Designing an antibody Fv against PqqD

This site on PqqD, the pyrroloquinoline quinone biosynthesis peptide chaperone from Hyphomicrobiales, posed a problem of mixed chemistry. Its helices and loops presented small nonpolar side chains among arginines and acidic residues. A binder had to fit against the former while accommodating charges of both signs, which are costly to remove from water without a partner.

Target sequence: MTPLSASDILVRPTWARLKHCEIRGQWVLLVPEQVLYPCPTTVEVLERLAAPTRYGAVIDALADEYDAPVDVIEADLSPLVMGLVEQGYVRRVDA

Starting Fv: VH: QITLKESGPTLVKPTQTLTLTCTFSGFSLDTNYVEISWIRQPPGKALEWLASILSRDFKLYNPSLKSRLTVTKDTSKNQVVLTMTNMDPVDTATYYCARYYYGGLGYWGQGTLVTVSS VL: DIQMTQSPSSLSTSVGDRVTITCRASQDIRNELAWYQQKPGKAPKLLIYDASKLASGVASRFSGSGSGTDFTFTISSLQPEDVATYFCQQNRRYPFTFGQGTKLEIK

Structures and outcomes alike were computed, with nothing measured in the lab. Each mutant was made from and compared with the parent, meaning the best design up to that point. Numbering ran sequentially along each chain and did not follow an antibody scheme.

1. Heavy-chain L54D, in CDR-H2, was predicted to be severely damaging. The leucine had only grazed target Thr53, Arg54 and Ala57, yet with aspartate the complex could not be modelled reliably. The nearby arginine apparently did not compensate for placing a charge in what may have been a sheltered position.

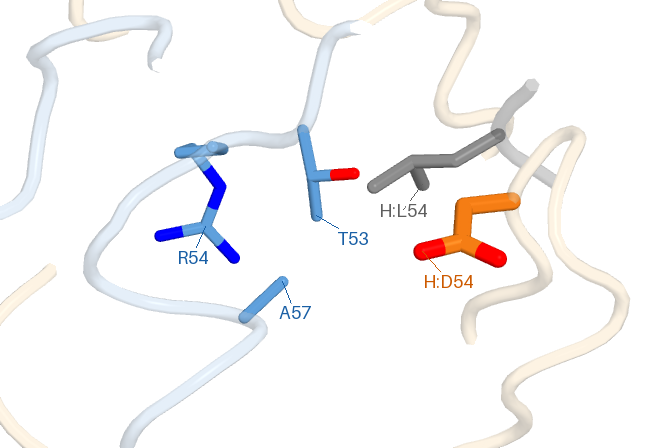
Heavy-chain L54D beside target Thr53, Arg54 and Ala57, with the old side chain in gray, the new one in orange and target residues in blue. In every panel, a dashed line is a polar contact in that particular model; the text goes by what most predictions agree on, which may be fewer bonds.

2. Heavy-chain S55M (CDR-H2) with light-chain E32S (CDR-L1), Y94L and F96Y (both CDR-L3) gave stronger predicted binding and became the parent. Heavy-chain Met55 rested against target Pro52, which serine had hardly reached. Light-chain Leu94 kept contact with target Asp60 but lost the tyrosine's hydrogen bond to Arg54, while the added hydroxyl of light-chain Tyr96 bonded to both. Light-chain Ser32 gave up the glutamate's hydrogen bonds to target Ser5, Ala6 and Ser7. The gains apparently outweighed the losses, although no single edit could be credited.

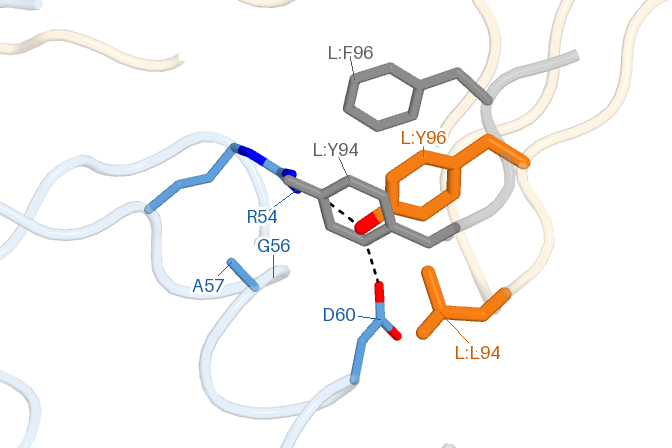
Light-chain Y94L and F96Y beside target Arg54, Gly56, Ala57 and Asp60.

3. Heavy-chain Y33I, L60V and Y102W with light-chain S32M ranked far worse and yielded no dependable binding arrangement. In the parent, heavy-chain Tyr33 (CDR-H1) covered target Ile9, Pro52, Thr53 and Ala95 and hydrogen-bonded to the Arg54 backbone. Heavy-chain Leu60 met target Ala57 and Ala61, and heavy-chain Tyr102 met Ala95. Reshaping all three probably disrupted the fit, but their effects could not be separated.

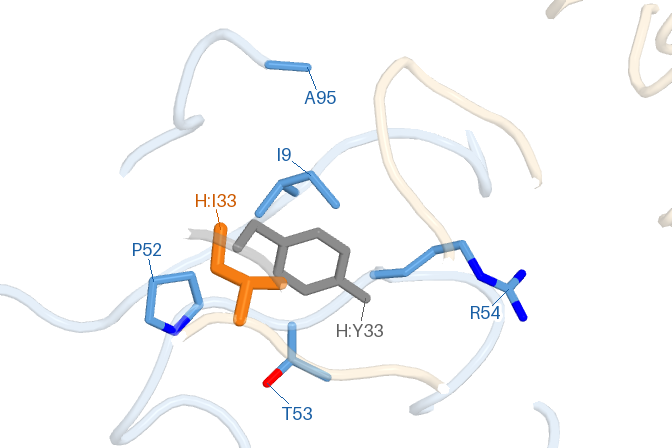
Heavy-chain Y33I beside target Ile9, Pro52, Thr53, Arg54 and Ala95.

4. Heavy-chain Y100S, in CDR-H3, was predicted to be advantageous and was carried forward. The tyrosine had leaned on target Arg54, whereas serine made no consistent contact, and heavy-chain Tyr33 also lost its bond to the Arg54 backbone. These losses did not explain the gain. Removing the ring may have relieved crowding around the arginine.

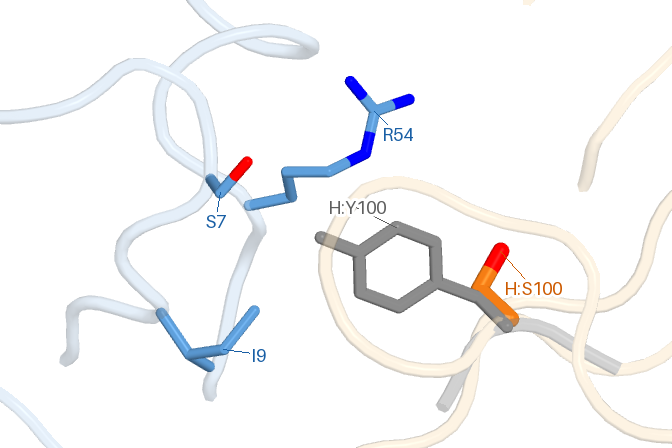
Heavy-chain Y100S with target Ser7, Ile9 and Arg54.

5. Heavy-chain Y33V, L54W, F58W and Y102F together made a much poorer predicted binder, whose placement on the target was uncertain. Heavy-chain Phe58 (CDR-H2) had fitted against target Arg48, Thr53, Ala57, Val58 and Ala61, and two tryptophans in that loop may have been too bulky. The mutant also lacked the broad ring of heavy-chain Tyr33 and the hydroxyl of heavy-chain Tyr102, a residue that had hydrogen-bonded to the target Ala95 backbone.

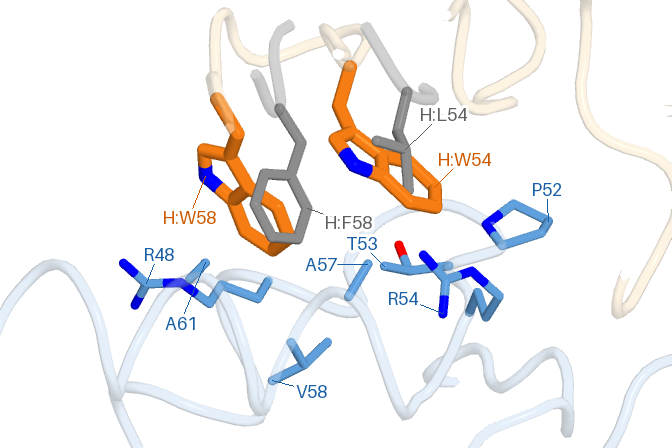
Heavy-chain F58W and L54W among target Arg48, Thr53, Arg54, Ala57, Val58 and Ala61.

6. With light-chain R30Y, in CDR-L1, predicted binding was much weaker. The arginine had formed salt bridges with target Asp71 and Glu74, about one helical turn apart, while tyrosine found no lasting contact. Some packing elsewhere also disappeared, including that of light-chain Arg92 on target Val70. A neutral ring seemed a poor substitute for a flexible positive side chain facing these acids.

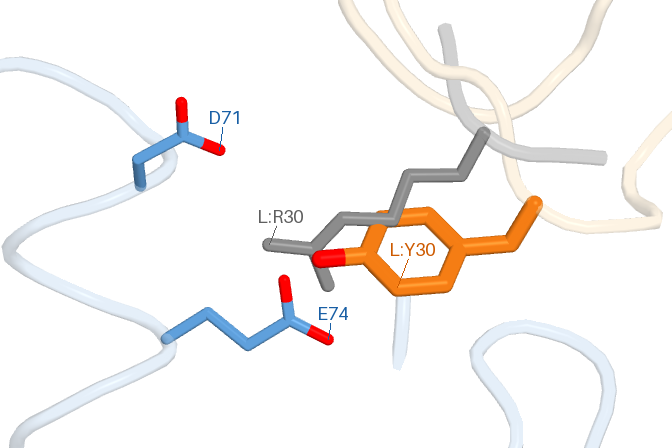
Light-chain R30Y with target Asp71 and Glu74.

7. Heavy-chain Y102E, in CDR-H3, ranked far worse than the parent. Tyrosine had both lain against target Ala95 and hydrogen-bonded to its backbone, but glutamate only brushed it. Besides losing the ring, the edit may have introduced repulsion, since Ala95 ended the target chain and followed the acidic Asp94.

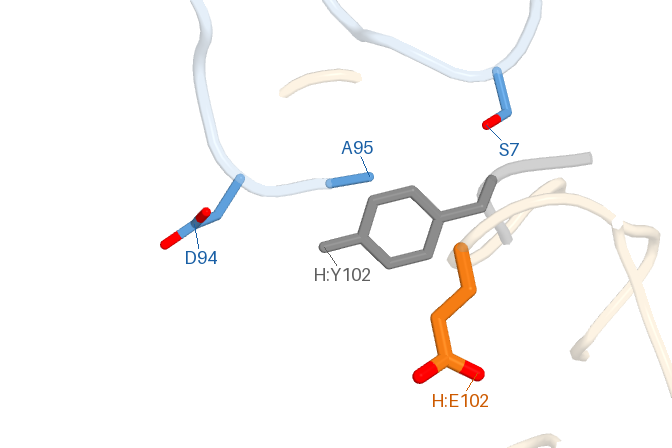
Heavy-chain Y102E with target Ser7, Asp94 and Ala95.

8. The mutant carrying heavy-chain Y33D, M55A, Y102H and G103R was expected to be a far weaker binder, and no reliable complex emerged. Heavy-chain Tyr33 and Met55 had both covered target Pro52, and their replacements offered much less nonpolar surface. In CDR-H3, histidine shortened the side chain that had reached target Ala95, and arginine added bulk near target Ser7. Any of these changes could have contributed.

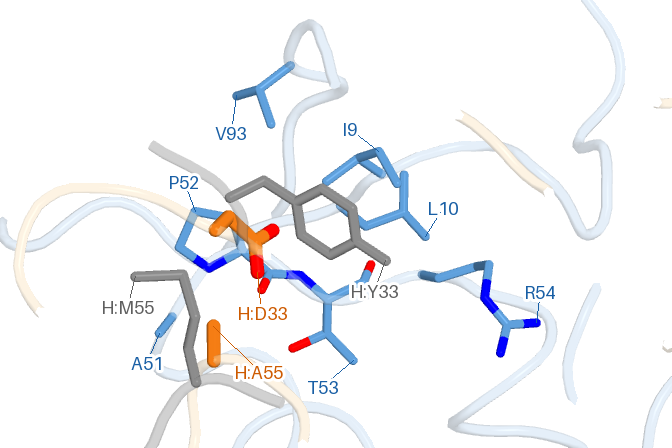
Heavy-chain Y33D and M55A laid onto the parent's pose, near target Ile9, Ala51, Pro52, Thr53 and Arg54.

9. Light-chain N91D, in CDR-L3, was predicted to be highly damaging. Asparagine had made only glancing contact with target Arg54 and Asp60, yet aspartate left the Fv without a well-defined placement. Because the two side chains are nearly the same size, the likely cause was the added charge near Asp60 or the loss of the amide's hydrogen-bond donor.

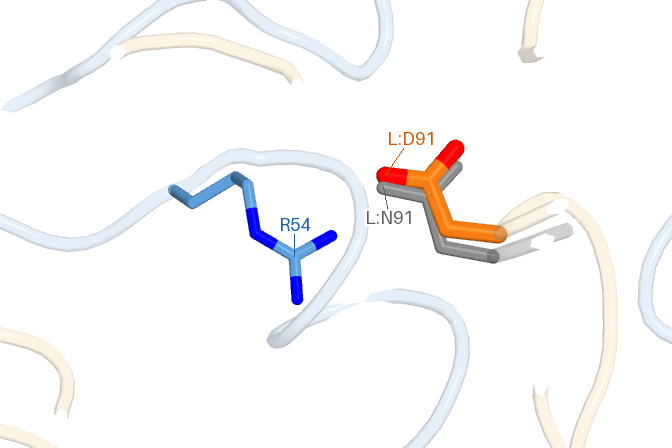
Light-chain N91D beside target Arg54.

10. Light-chain S32P, in CDR-L1, produced a much poorer predicted binder. Serine had skimmed target Ala6, and proline skimmed Ala6 and Ser7. Elsewhere, heavy-chain Arg56 gained a hydrogen bond to the target Glu47 backbone, and heavy-chain Tyr33 lost contact with target Ala95. These shifts did not readily explain the result; proline may have strained the loop carrying light-chain Arg30.

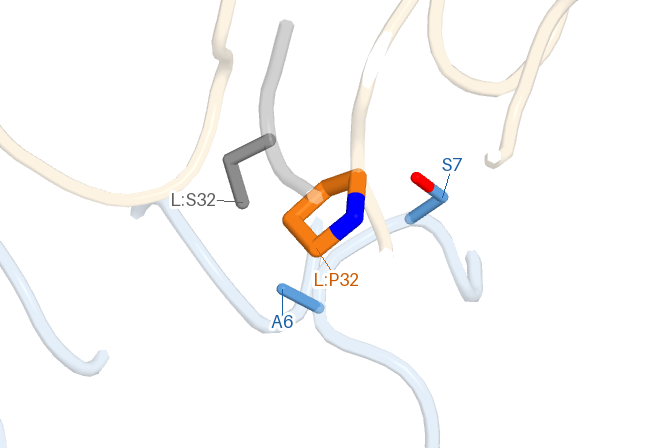
Light-chain S32P with target Ala6 and Ser7.

11. Heavy-chain G103A, in CDR-H3, ranked worse. Alanine pressed against target Ser7, which glycine had scarcely touched, so closer contact brought no benefit. The position may have had little spare room, or the loop may have relied on glycine's backbone freedom.

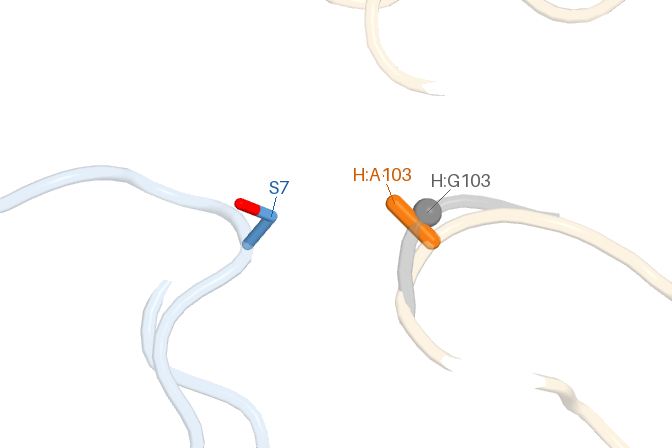
Heavy-chain G103A beside target Ser7.

12. Heavy-chain M55G, R56A and Y102H with light-chain Y96F gave much weaker predicted binding. The two shortened CDR-H2 residues lost their packing on target Pro52 and Ala51. Heavy-chain His102 still met target Ala95 but made no backbone hydrogen bond, and light-chain Phe96 lost the bonds to target Arg54 and Asp60. Polar and nonpolar contacts went together, so their shares of the loss remained unknown.

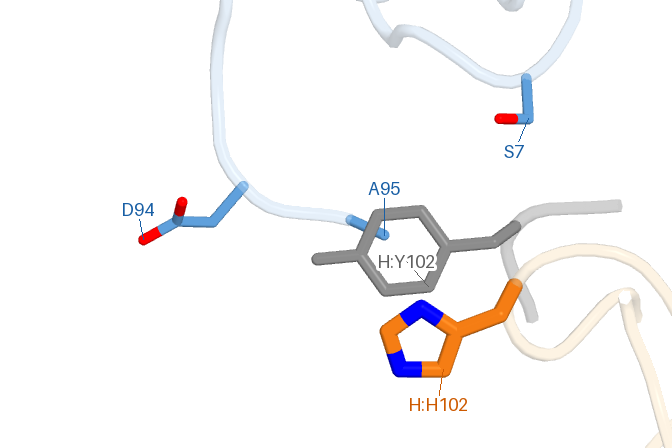
Heavy-chain Y102H with target Ser7, Asp94 and Ala95.

13. Heavy-chain L60I, in CDR-H2, was predicted to be severely damaging. Leucine had nestled against target Ala57 and Ala61, whereas isoleucine only brushed Arg54, Ala57 and Asp60. Contacts elsewhere with target Val70 and Ala95 were also lost. Moving the branch closer to the backbone probably spoiled the fit to this helix, even though size and hydrophobicity were conserved.

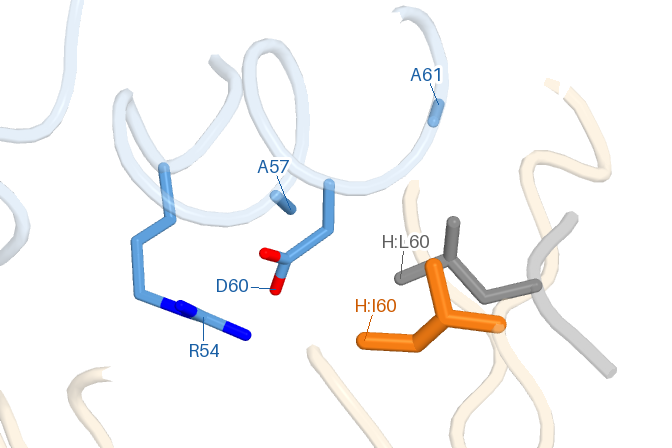
Heavy-chain L60I with target Arg54, Ala57, Asp60 and Ala61.

14. Light-chain R92F, in CDR-L3, ranked far worse. Arginine had lain along target Val70 and formed salt bridges with Asp71 and Glu74. Phenylalanine met target Ala6 instead, and packing elsewhere on Asp60, Ala61 and Ala95 was lost. As in mutant 6, the acidic patch appeared to favor a positive partner over an aromatic one.

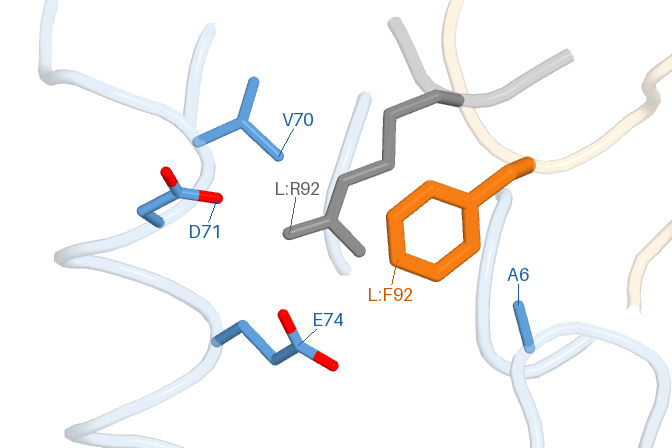
Light-chain R92F with target Ala6, Val70, Asp71 and Glu74.

15. Light-chain R93D, in CDR-L3, made a better predicted binder and became the parent. This arginine had paired with target Asp71 and Glu74 in the starting design, but by this stage it only rested on Val70. Aspartate kept that contact despite sitting near the like charge of target Asp60, and heavy-chain Tyr102 gained contact with target Asp94. With light-chain Arg30 and Arg92 already serving the acidic patch, a third arginine may have been a liability.

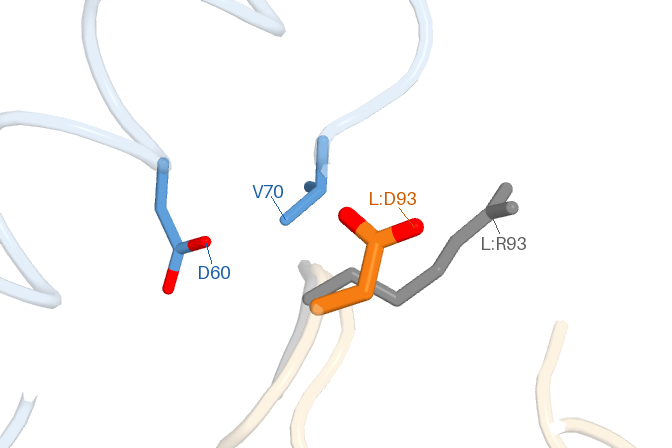
Light-chain R93D with target Asp60 and Val70.

16. Light-chain D93N was predicted to be tolerated, ranking about level with the parent, which was retained. Asparagine kept the contact with target Val70 and removed the like-charge pairing with Asp60. The tie suggested that the previous gain came from replacing arginine with a short side chain lacking positive charge, and that negative charge mattered little.

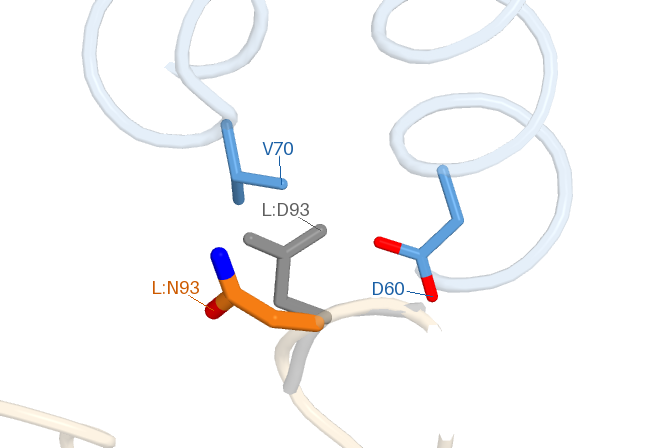
Light-chain D93N with target Asp60 and Val70.

17. Heavy-chain Y33R and E35A with light-chain D50G and N91D gave a mutant expected to be a far weaker binder, with no trustworthy model of the complex. In CDR-H1, the edits removed the ring spanning target Ile9, Pro52, Thr53, Arg54 and Ala95, along with the glutamate paired with Arg54. Light-chain Asp50 (CDR-L2) had hydrogen-bonded to target Ser7. Since N91D alone had ranked far worse, the cost of the other edits could not be judged.

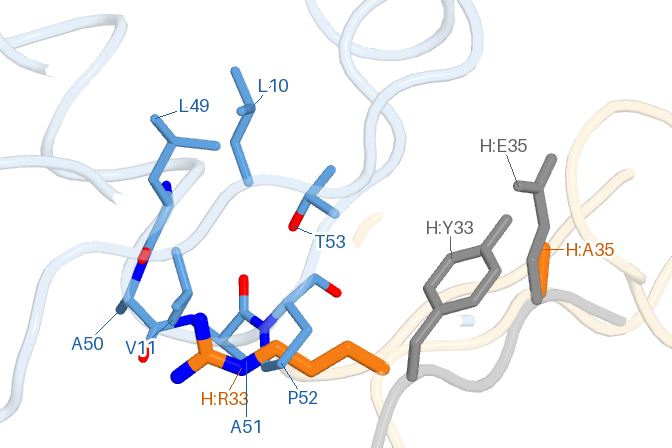
Heavy-chain Y33R and E35A laid onto the parent's pose, near target Leu10, Val11, Ala51, Pro52 and Thr53.

The best design overall was mutant 15, which ranked far better than the start and had a confidently predicted interface. It carried heavy-chain S55M and Y100S with light-chain E32S, R93D, Y94L and F96Y.

Final Fv: VH: QITLKESGPTLVKPTQTLTLTCTFSGFSLDTNYVEISWIRQPPGKALEWLASILMRDFKLYNPSLKSRLTVTKDTSKNQVVLTMTNMDPVDTATYYCARSYYGGLGYWGQGTLVTVSS VL: DIQMTQSPSSLSTSVGDRVTITCRASQDIRNSLAWYQQKPGKAPKLLIYDASKLASGVASRFSGSGSGTDFTFTISSLQPEDVATYFCQQNRDLPYTFGQGTKLEIK

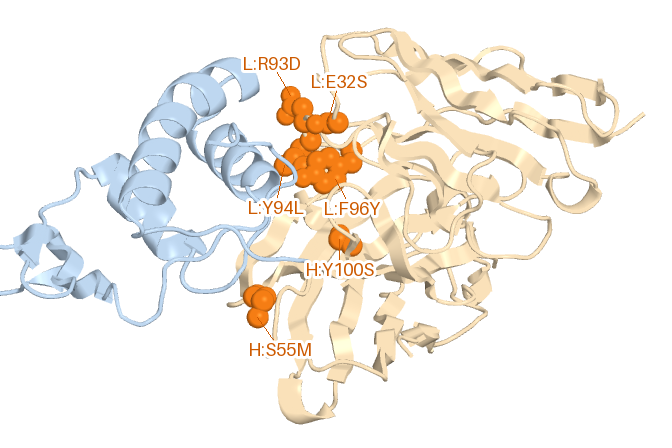
The whole final complex, with the target in pale blue, the binder in pale orange and side chains that differ from the start as orange spheres.

What the predictions favored

Charged target residues were best met by well-placed partners. The predictions favored arginines at light-chain 30 and 92, facing target Asp71 and Glu74, each supported by a single-edit mutant. Target Arg54 paired with heavy-chain Glu35, while light-chain Tyr96 hydrogen-bonded to both Arg54 and Asp60, although neither binder position was edited alone.

The nonpolar surfaces called for particular shapes. Single edits supported leucine at heavy-chain 60, against target Ala57 and Ala61, and tyrosine at heavy-chain 102, which offered both a ring and a hydrogen bond to target Ala95. Aromatic heavy-chain Tyr33 and Phe58, together with Met55, covered the target's Pro52 loop and adjoining helix, but the evidence for them came only from contacts and combined edits.

Smaller residues were favored elsewhere: serine over tyrosine at heavy-chain 100, glycine over alanine at heavy-chain 103, and aspartate or asparagine over arginine at light-chain 93. The predictions argued against acids at heavy-chain 54 and 102 or light-chain 91, proline at light-chain 32, isoleucine at heavy-chain 60, and aromatic rings in place of the two salt-bridging light-chain arginines.